# A helical minibinder against a Rhynchospora BTB domain-containing protein

The binder covered a largely helical surface of a BTB domain-containing protein from Rhynchospora, with hydrophobic side chains at its centre and polar groups around the rim.

Target sequence: MLAARSPVFEAELYGSIEEAKSSSIKIKDMKAEVFKALLHFIYTDNFEDCELKGGLSVELVQDLFVAADRYALEKLKLLCQQRLFVTLSVDTVLTTLILAEQHSSAWLKEKCLQFASELKIFTRLALTEEYGQMMQSFPSLFVELRQKVTDLLDSLTNVAKKQKIG

Starting binder: DEEESEEEEEEEEEKMEKILRIIKEIVSIIFKYNALRLLLRNGGADPEFIKKEMKKYKEEVEKRMEILEKLLQ

Predicted structure:
Amino acid sequence: MLAARSPVFEAELYGSIEEAKSSSIKIKDMKAEVFKALLHFIYTDNFEDCELKGGLSVELVQDLFVAADRYALEKLKLLCQQRLFVTLSVDTVLTTLILAEQHSSAWLKEKCLQFASELKIFTRLALTEEYGQMMQSFPSLFVELRQKVTDLLDSLTNVAKKQKIG
Amino acid sequence: DEEESEEEEEEEEEKMEKILRIIKEIVSIIFKYNALRLLLRNGGADPEFIKKEMKKYKEEVEKRMEILEKLLQ
Repeated sequence: MLAARSPVFEAELYGSIEEAKSSSIKIKDMKAEVFKALLHFIYTDNFEDCELKGGLSVELVQDLFVAADRYALEKLKLLCQQRLFVTLSVDTVLTTLILAEQHSSAWLKEKCLQFASELKIFTRLALTEEYGQMMQSFPSLFVELRQKVTDLLDSLTNVAKKQKIG
Repeated sequence: DEEESEEEEEEEEEKMEKILRIIKEIVSIIFKYNALRLLLRNGGADPEFIKKEMKKYKEEVEKRMEILEKLLQ
């Protein structure tokens, strides 16, 4: 089955990419490793084999998430956003948040906002140049994150008041 | 024995209130820092003064983070 699909499917996929050139663009700019992972998923319907071969970098999964959205590969998009969530860190969360907004993943966006609003994380993020750039380029994300931090502080204040009274 | 337990709860509440106050101060200073960053990028008057104030706020956050870390261990 895989072998019967491989040469014809690759030619049709490549032809479709070339025909899409007139409307937009960046198929030639896709990194080879992203393209291979995309083809592997299309043929096998399986994401785990890529993980077993030395792991996927967060950057590769981010690129794959974007590609999955572009080519309407909904199952791959879901797998990528789950992987991006479990590997969130202070170094990845702002880029991942922006991608979630740009590619209409409400679930991943909420997970990023929750992670970034944790006070230890927020204090490390909010003084960086990257945060400043997000403030200007994505003001709605800035407002949402600020609101989550404010709501968290209000919640902690209410808990402290209840414990004081007993 | 019950009186000692109540004193330990009061000490923990006072420690939690101090932690919360410091966190609120850190967040407030960060908001001021970023308001100054926006003013600087929009061509506010006297960019050297604004940069100096931003540096002071960053140092104030760092000092409070150190205190917070000691309280949280």

The binder had 73 residues, so every residue numbered above 100 belongs to the target. Its first helix supplied most of the contacts, running from Leu156 and Thr157 past Phe122 to Met135 and Gln136, while its second reached Thr123 and Leu127. All structures and effects described here come from prediction, and none was measured. Each round altered the best design so far, called the template.

## Round 1: Lys18Ala + Glu69Asn

Neither Lys18 nor Glu69 had a steady contact with the target. Predicted affinity was essentially unchanged, and the starting design remained the template. The replacements also stayed clear of the interface, although Arg37 gained a salt bridge to Glu129.

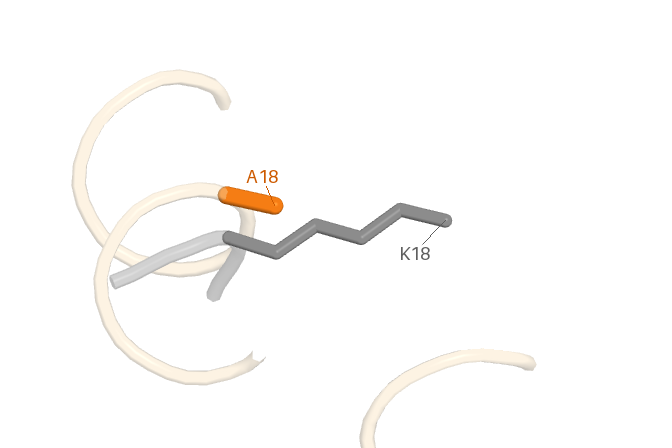
Lys18Ala, with no target residue near enough to draw; close-ups show old side chains in gray, new ones in orange and target residues in blue. Only one of the repeated predictions is pictured each time, with dashes for its possible hydrogen bonds; a bond that most other predictions lack is treated as absent in the text.

## Round 2: Ile23Leu + Phe31Ile

Ile23 lay against Leu119, and Phe31 against Phe122 and Arg146. The variant was predicted to bind more weakly and was dropped. It could not be placed reliably on the target; losing the broad aromatic face at 31 is one possible cause.

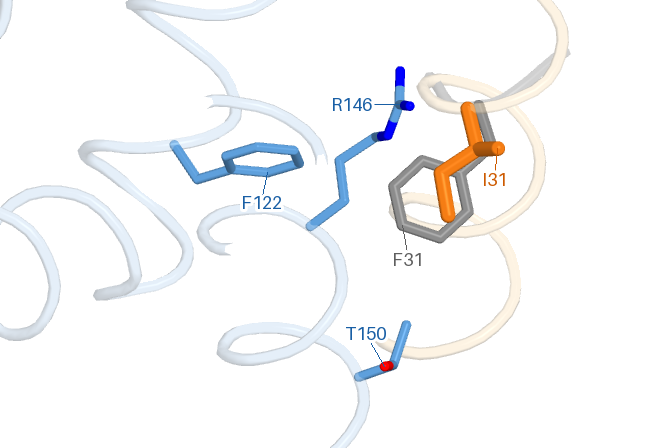
Phe31Ile beside Phe122, Arg146 and Thr150.

## Round 3: Met16Phe + Arg37Ser + Leu38Trp

Met16 had no regular partner, Arg37 hydrogen-bonded to the backbone of Leu127 and Thr128, and Leu38 rested on Met135. Predicted affinity was far higher, and this became the template.

Phe16 reached Ala160, Trp38 lay on Met135, and Ser37 only grazed the surface. New hydrogen bonds joined Tyr33 to the Leu127 backbone and Asn42 to Gln136. The aromatics may have buried more surface at both ends of the site while serine made room for its neighbours, but their shares cannot be separated.

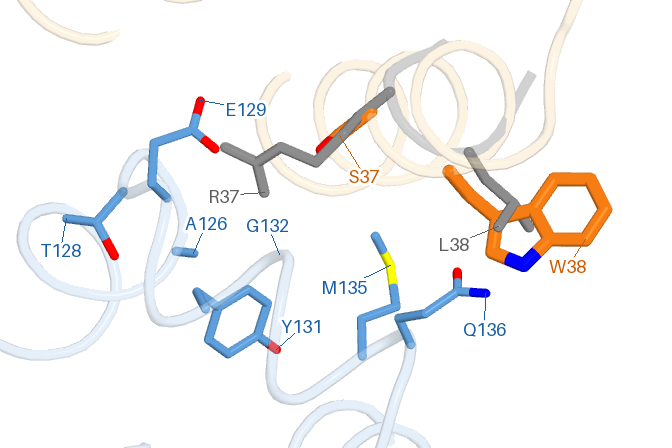
Arg37Ser and Leu38Trp near Glu129, Gly132, Met135 and Gln136.

## Round 4: Glu17Val + Lys24Asp + Arg41Lys

Glu17 formed a salt bridge with Lys164, Lys24 hydrogen-bonded to Thr157, and Arg41 held both the side chain and backbone of Glu129. The combination scored below the template and was discarded. Lys41 preserved the salt bridge to Glu129, but the other polar links disappeared, which probably accounted for the decline.

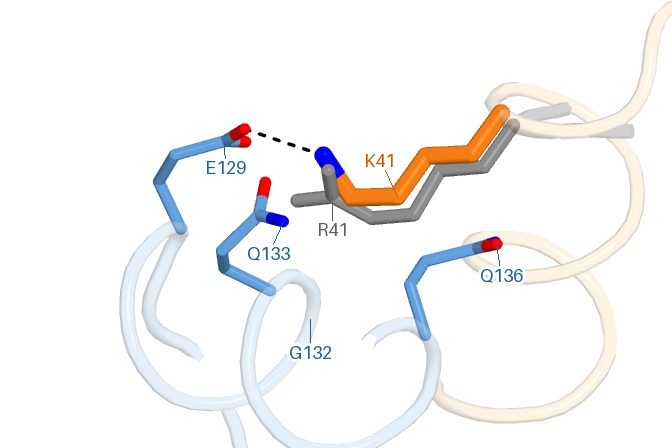
Arg41Lys with Glu129, Gly132, Gln133 and Gln136.

## Round 5: Leu20Val + Glu48Asp

Leu20 touched Leu156 and Thr157, whereas Glu48 was away from the interface. These substitutions were predicted to be neutral, so the template stood. Val20 retained only Leu156, but Phe16 and Ile23 picked up contacts nearby, perhaps compensating.

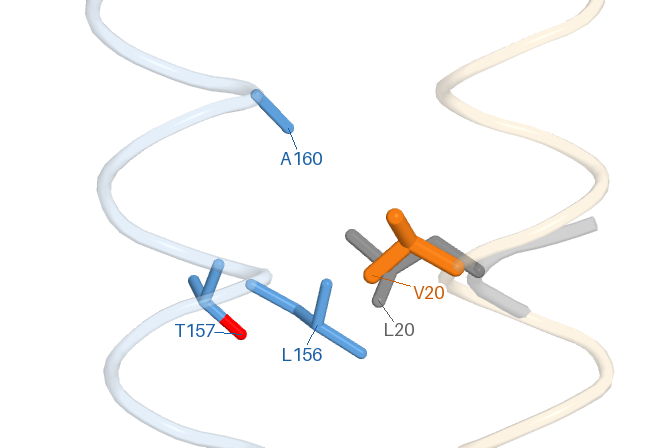
Leu20Val facing Leu156, Thr157 and Ala160.

## Round 6: Lys24Asn + Val27Ala + Phe31Tyr

Besides Lys24 and Phe31, this round changed Val27, which sat against Val149 and Leu153. By the model, the variant was much less likely to bind, and it was rejected. No dependable binding arrangement emerged. Alanine may have left a cavity, and tyrosine may have pushed a hydroxyl into a site with no room for one.

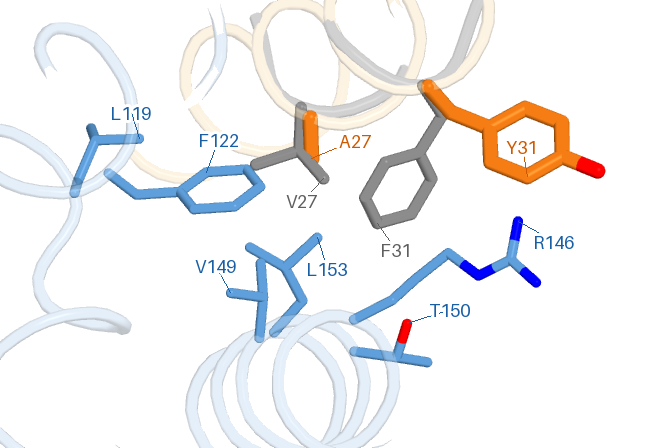
Phe31Tyr and Val27Ala, laid onto the earlier design's pose, near Phe122, Arg146, Val149 and Leu153.

## Round 7: Leu20Asn + Ile23Thr

Leu20 and Ile23 covered Leu156, Thr157 and Leu119 between them. The variant scored level with the template and was not adopted. Asn20 merely brushed the target, while Thr23 met Leu119 and Leu156. Apparently neither position required a large hydrophobic side chain.

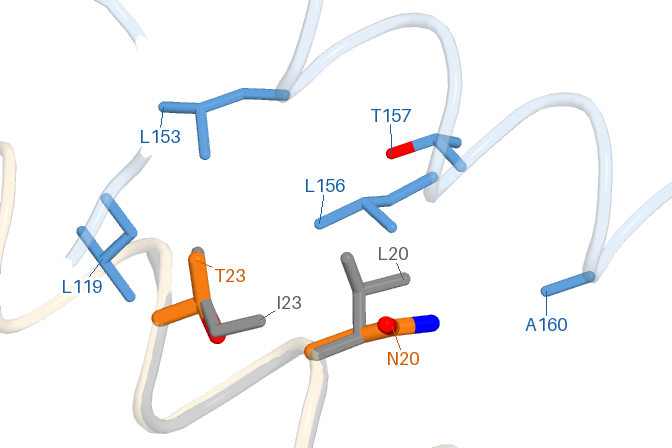
Ile23Thr and Leu20Asn near Leu119, Leu153 and Leu156.

## Round 8: Leu20Phe + Val61Ile

Leu20 lay on Leu156 and Thr157, and Val61, in the second helix, on Thr123 and Leu127. Predicted affinity was lower, and the template was kept. Phe20 touched only Leu156 and Ile61 only Leu127. Phe16 left Ala160, and Lys24 and Tyr33 lost their hydrogen bonds, suggesting that added bulk had shifted the binder.

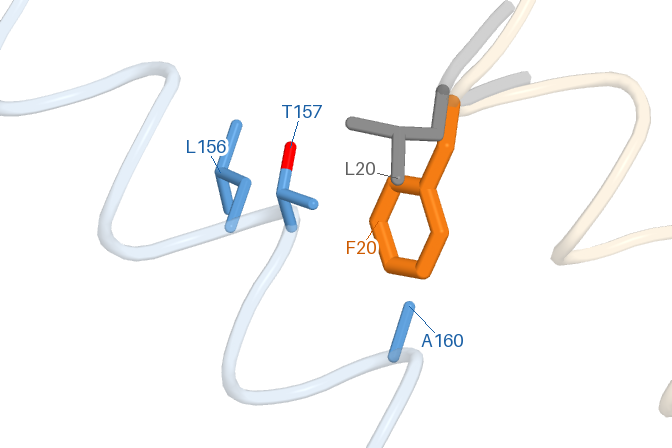
Leu20Phe against Leu156, Thr157 and Ala160.

## Round 9: Leu20Val + Val27Ile + Tyr33His

Leu20 contacted Leu156 and Thr157, Val27 met Val149 and Leu153, and Tyr33 both leaned on Leu127 and bonded to its backbone. Predicted binding hardly moved, leaving the template in place. Ile27 additionally reached Leu119 and Phe122, while His33 stayed on Leu127 without the hydrogen bond. Gains and losses may have cancelled.

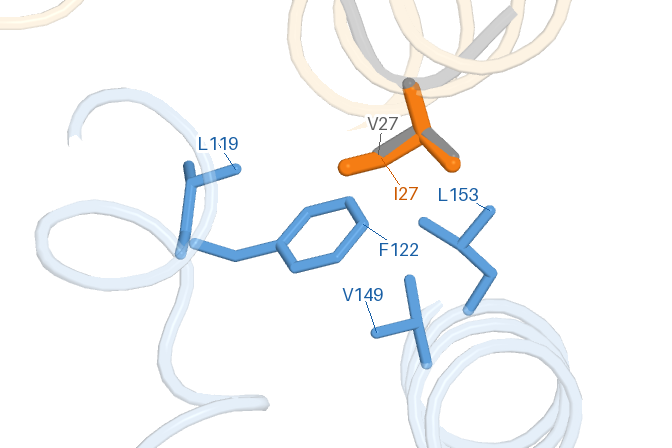
Val27Ile among Leu119, Phe122, Val149 and Leu153.

## Round 10: Ile30Leu + Phe31Trp + Asn42Leu

Ile30 sat on Phe122 and Thr123, Phe31 on Phe122 and Arg146, and Asn42 bonded to Gln136. The set was predicted to be deleterious and was abandoned. Leu30 and Trp31 touched more target residues, but Leu42 found no partner and Val61 lost its contacts. Reshaping the centre may have displaced the second helix.

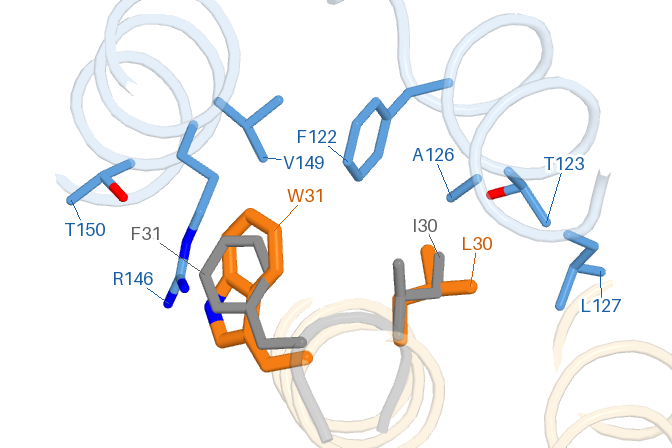
Ile30Leu and Phe31Trp near Phe122, Thr123, Leu127 and Arg146.

## Round 11: Ile23Glu + Asn34Ala

Ile23 touched Leu119, while Asn34 lay against Tyr131 and hydrogen-bonded to the Ala126 backbone. This variant was predicted to bind far more weakly and went no further. Ala34 contacted Phe142 but could not supply the bond, and Glu23 put a charge against hydrophobic Leu119. Either could have been costly.

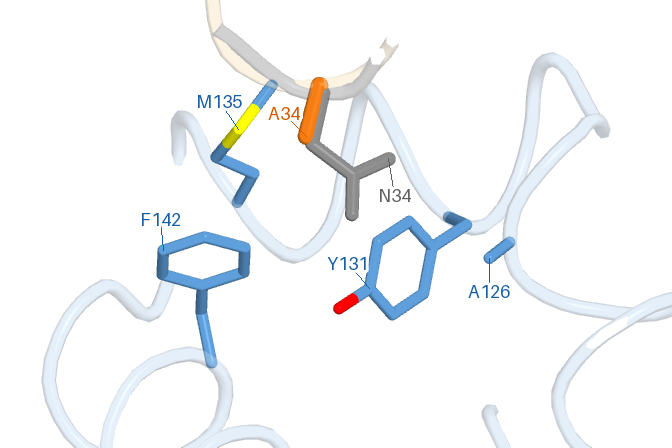
Asn34Ala with Ala126, Tyr131, Met135 and Phe142.

## Round 12: Phe16Gln + Tyr33Asn + Asn42His

Phe16 rested on Ala160, and Tyr33 and Asn42 hydrogen-bonded to Leu127 and Gln136, respectively. The result scored far below the template, which was retained. Asn33 still touched Leu127, but both bonds were gone, and Gln16 and His42 only skimmed the target. Loosening both ends together probably contributed.

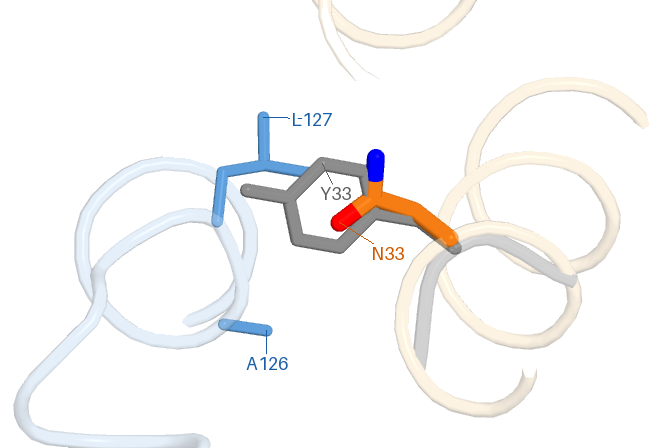
Tyr33Asn beside Ala126 and Leu127.

## Round 13: Glu6Pro + Ile23Ser

Glu6 had no lasting target contact, and Ile23 lay against Leu119. The variant was predicted to bind more tightly and became the template. Pro6 remained off the interface, and Ser23 made only glancing contact with Leu119 and Leu153. The contacts do not explain the gain, and neither substitution was tested alone.

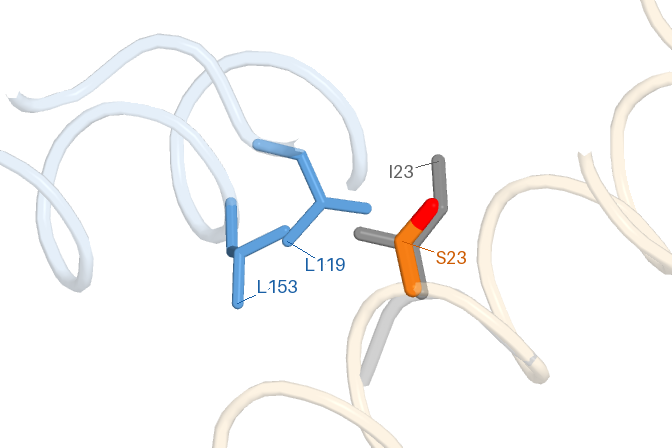
Ile23Ser opposite Leu119 and Leu153.

## Round 14: Leu20Tyr + Ile30Val + Arg41Gly

Leu20 met Leu156 and Thr157, Ile30 met Phe122 and Thr123, and Arg41 gripped Glu129 while lying over Gly132 and Gln133. The changes lowered predicted affinity and were not kept. Val30 exchanged Thr123 for Leu127, and Gly41 gave up nearly all contact. As in round 8, an aromatic at 20 coincided with Lys24 releasing Thr157, hinting at crowding.

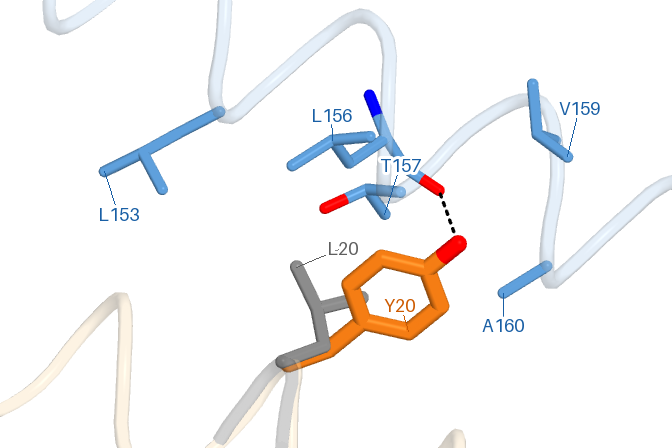
Leu20Tyr near Leu153, Leu156, Thr157 and Ala160.

## Round 15: Ile30Asn + Arg41Asn

Ile30 covered Phe122 and Thr123, and Arg41 paired with Glu129. The model made this variant far less likely to bind, and it was set aside. Its position on the target was uncertain. A polar amide presumably suited the hydrophobic centre poorly, though shortening residue 41 may also have mattered.

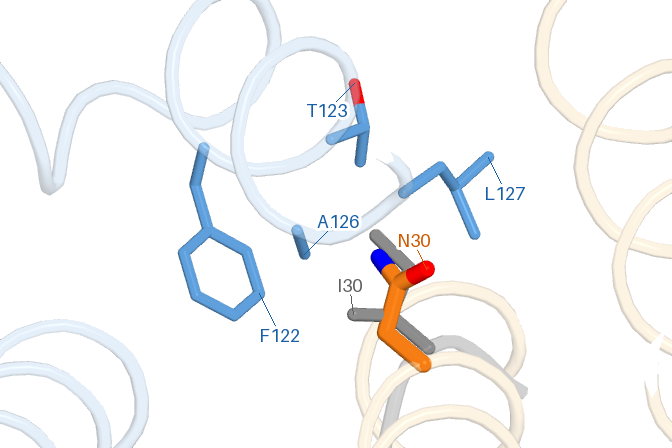
Ile30Asn with Phe122, Thr123, Ala126 and Leu127.

## Round 16: Lys15Arg + Arg41Met + Lys58Arg

Lys15 was clear of the target, Arg41 bonded to Glu129, and Lys58 touched Leu127. The predicted effect was neutral, and the template stayed. Met41 lay on Gly132 without any bond to Glu129, while Arg58 added a hydrogen bond to the Leu127 backbone, possibly offsetting that loss.

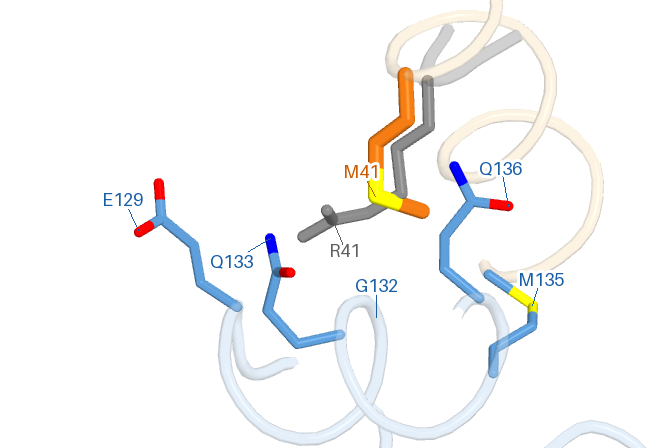
Arg41Met near Glu129, Gly132 and Gln133.

## Round 17: Leu20Val + Lys32Ala + Arg41Met

Leu20 and Arg41 had the partners described in round 14, and Lys32 had none. This variant scored about the same as the template and did not replace it. Val20 kept Leu156, and Met41 covered Gly132 and Gln136. With no Arg58 to compensate, the result suggested that a long nonpolar side chain could stand in for the salt bridge.

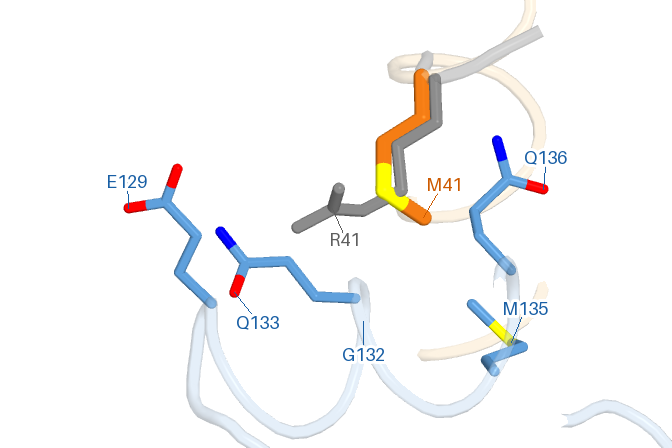
Arg41Met over Gly132 and Gln136.

## What the target wants from a binder

The best design came from round 13 and carried Glu6Pro + Met16Phe + Ile23Ser + Arg37Ser + Leu38Trp. Its predicted affinity was far above that of the start, and its interface was modelled with confidence.

Final binder: DEEESPEEEEEEEEKFEKILRISKEIVSIIFKYNALSWLLRNGGADPEFIKKEMKKYKEEVEKRMEILEKLLQ

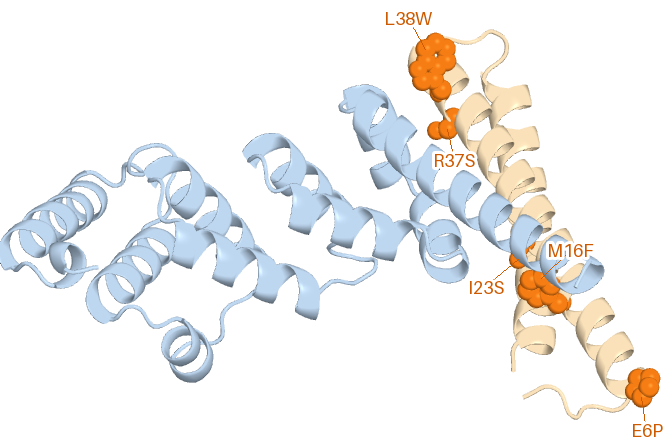
The final complex, with the target pale blue, the binder pale orange and side chains that differ from the start as orange spheres.

Because substitutions always came in groups, preferences at single positions are inferences. The predictions favored a hydrophobic centre, with valine or isoleucine at 27, Ile30 and Phe31 against Phe122, Thr123, Val149 and Leu153. Every variant altering 30 or 31 scored lower. The best design flanked this centre with aromatics, Phe16 on Ala160 and Trp38 on Met135, and had a small serine at 37.

Around the rim, the predictions favored keeping the bonds from Asn34 to the Ala126 backbone, Lys24 to Thr157 and Asn42 to Gln136, along with a ring at 33 against Leu127. Position 41 accepted arginine or methionine, position 20 leucine, valine or asparagine, and position 23 serine or threonine as well as isoleucine. The choices to avoid, by these predictions, were aromatics at 20, a negative charge at 23, alanine at 27 or 34, a polar side chain at 30 and short residues at 41.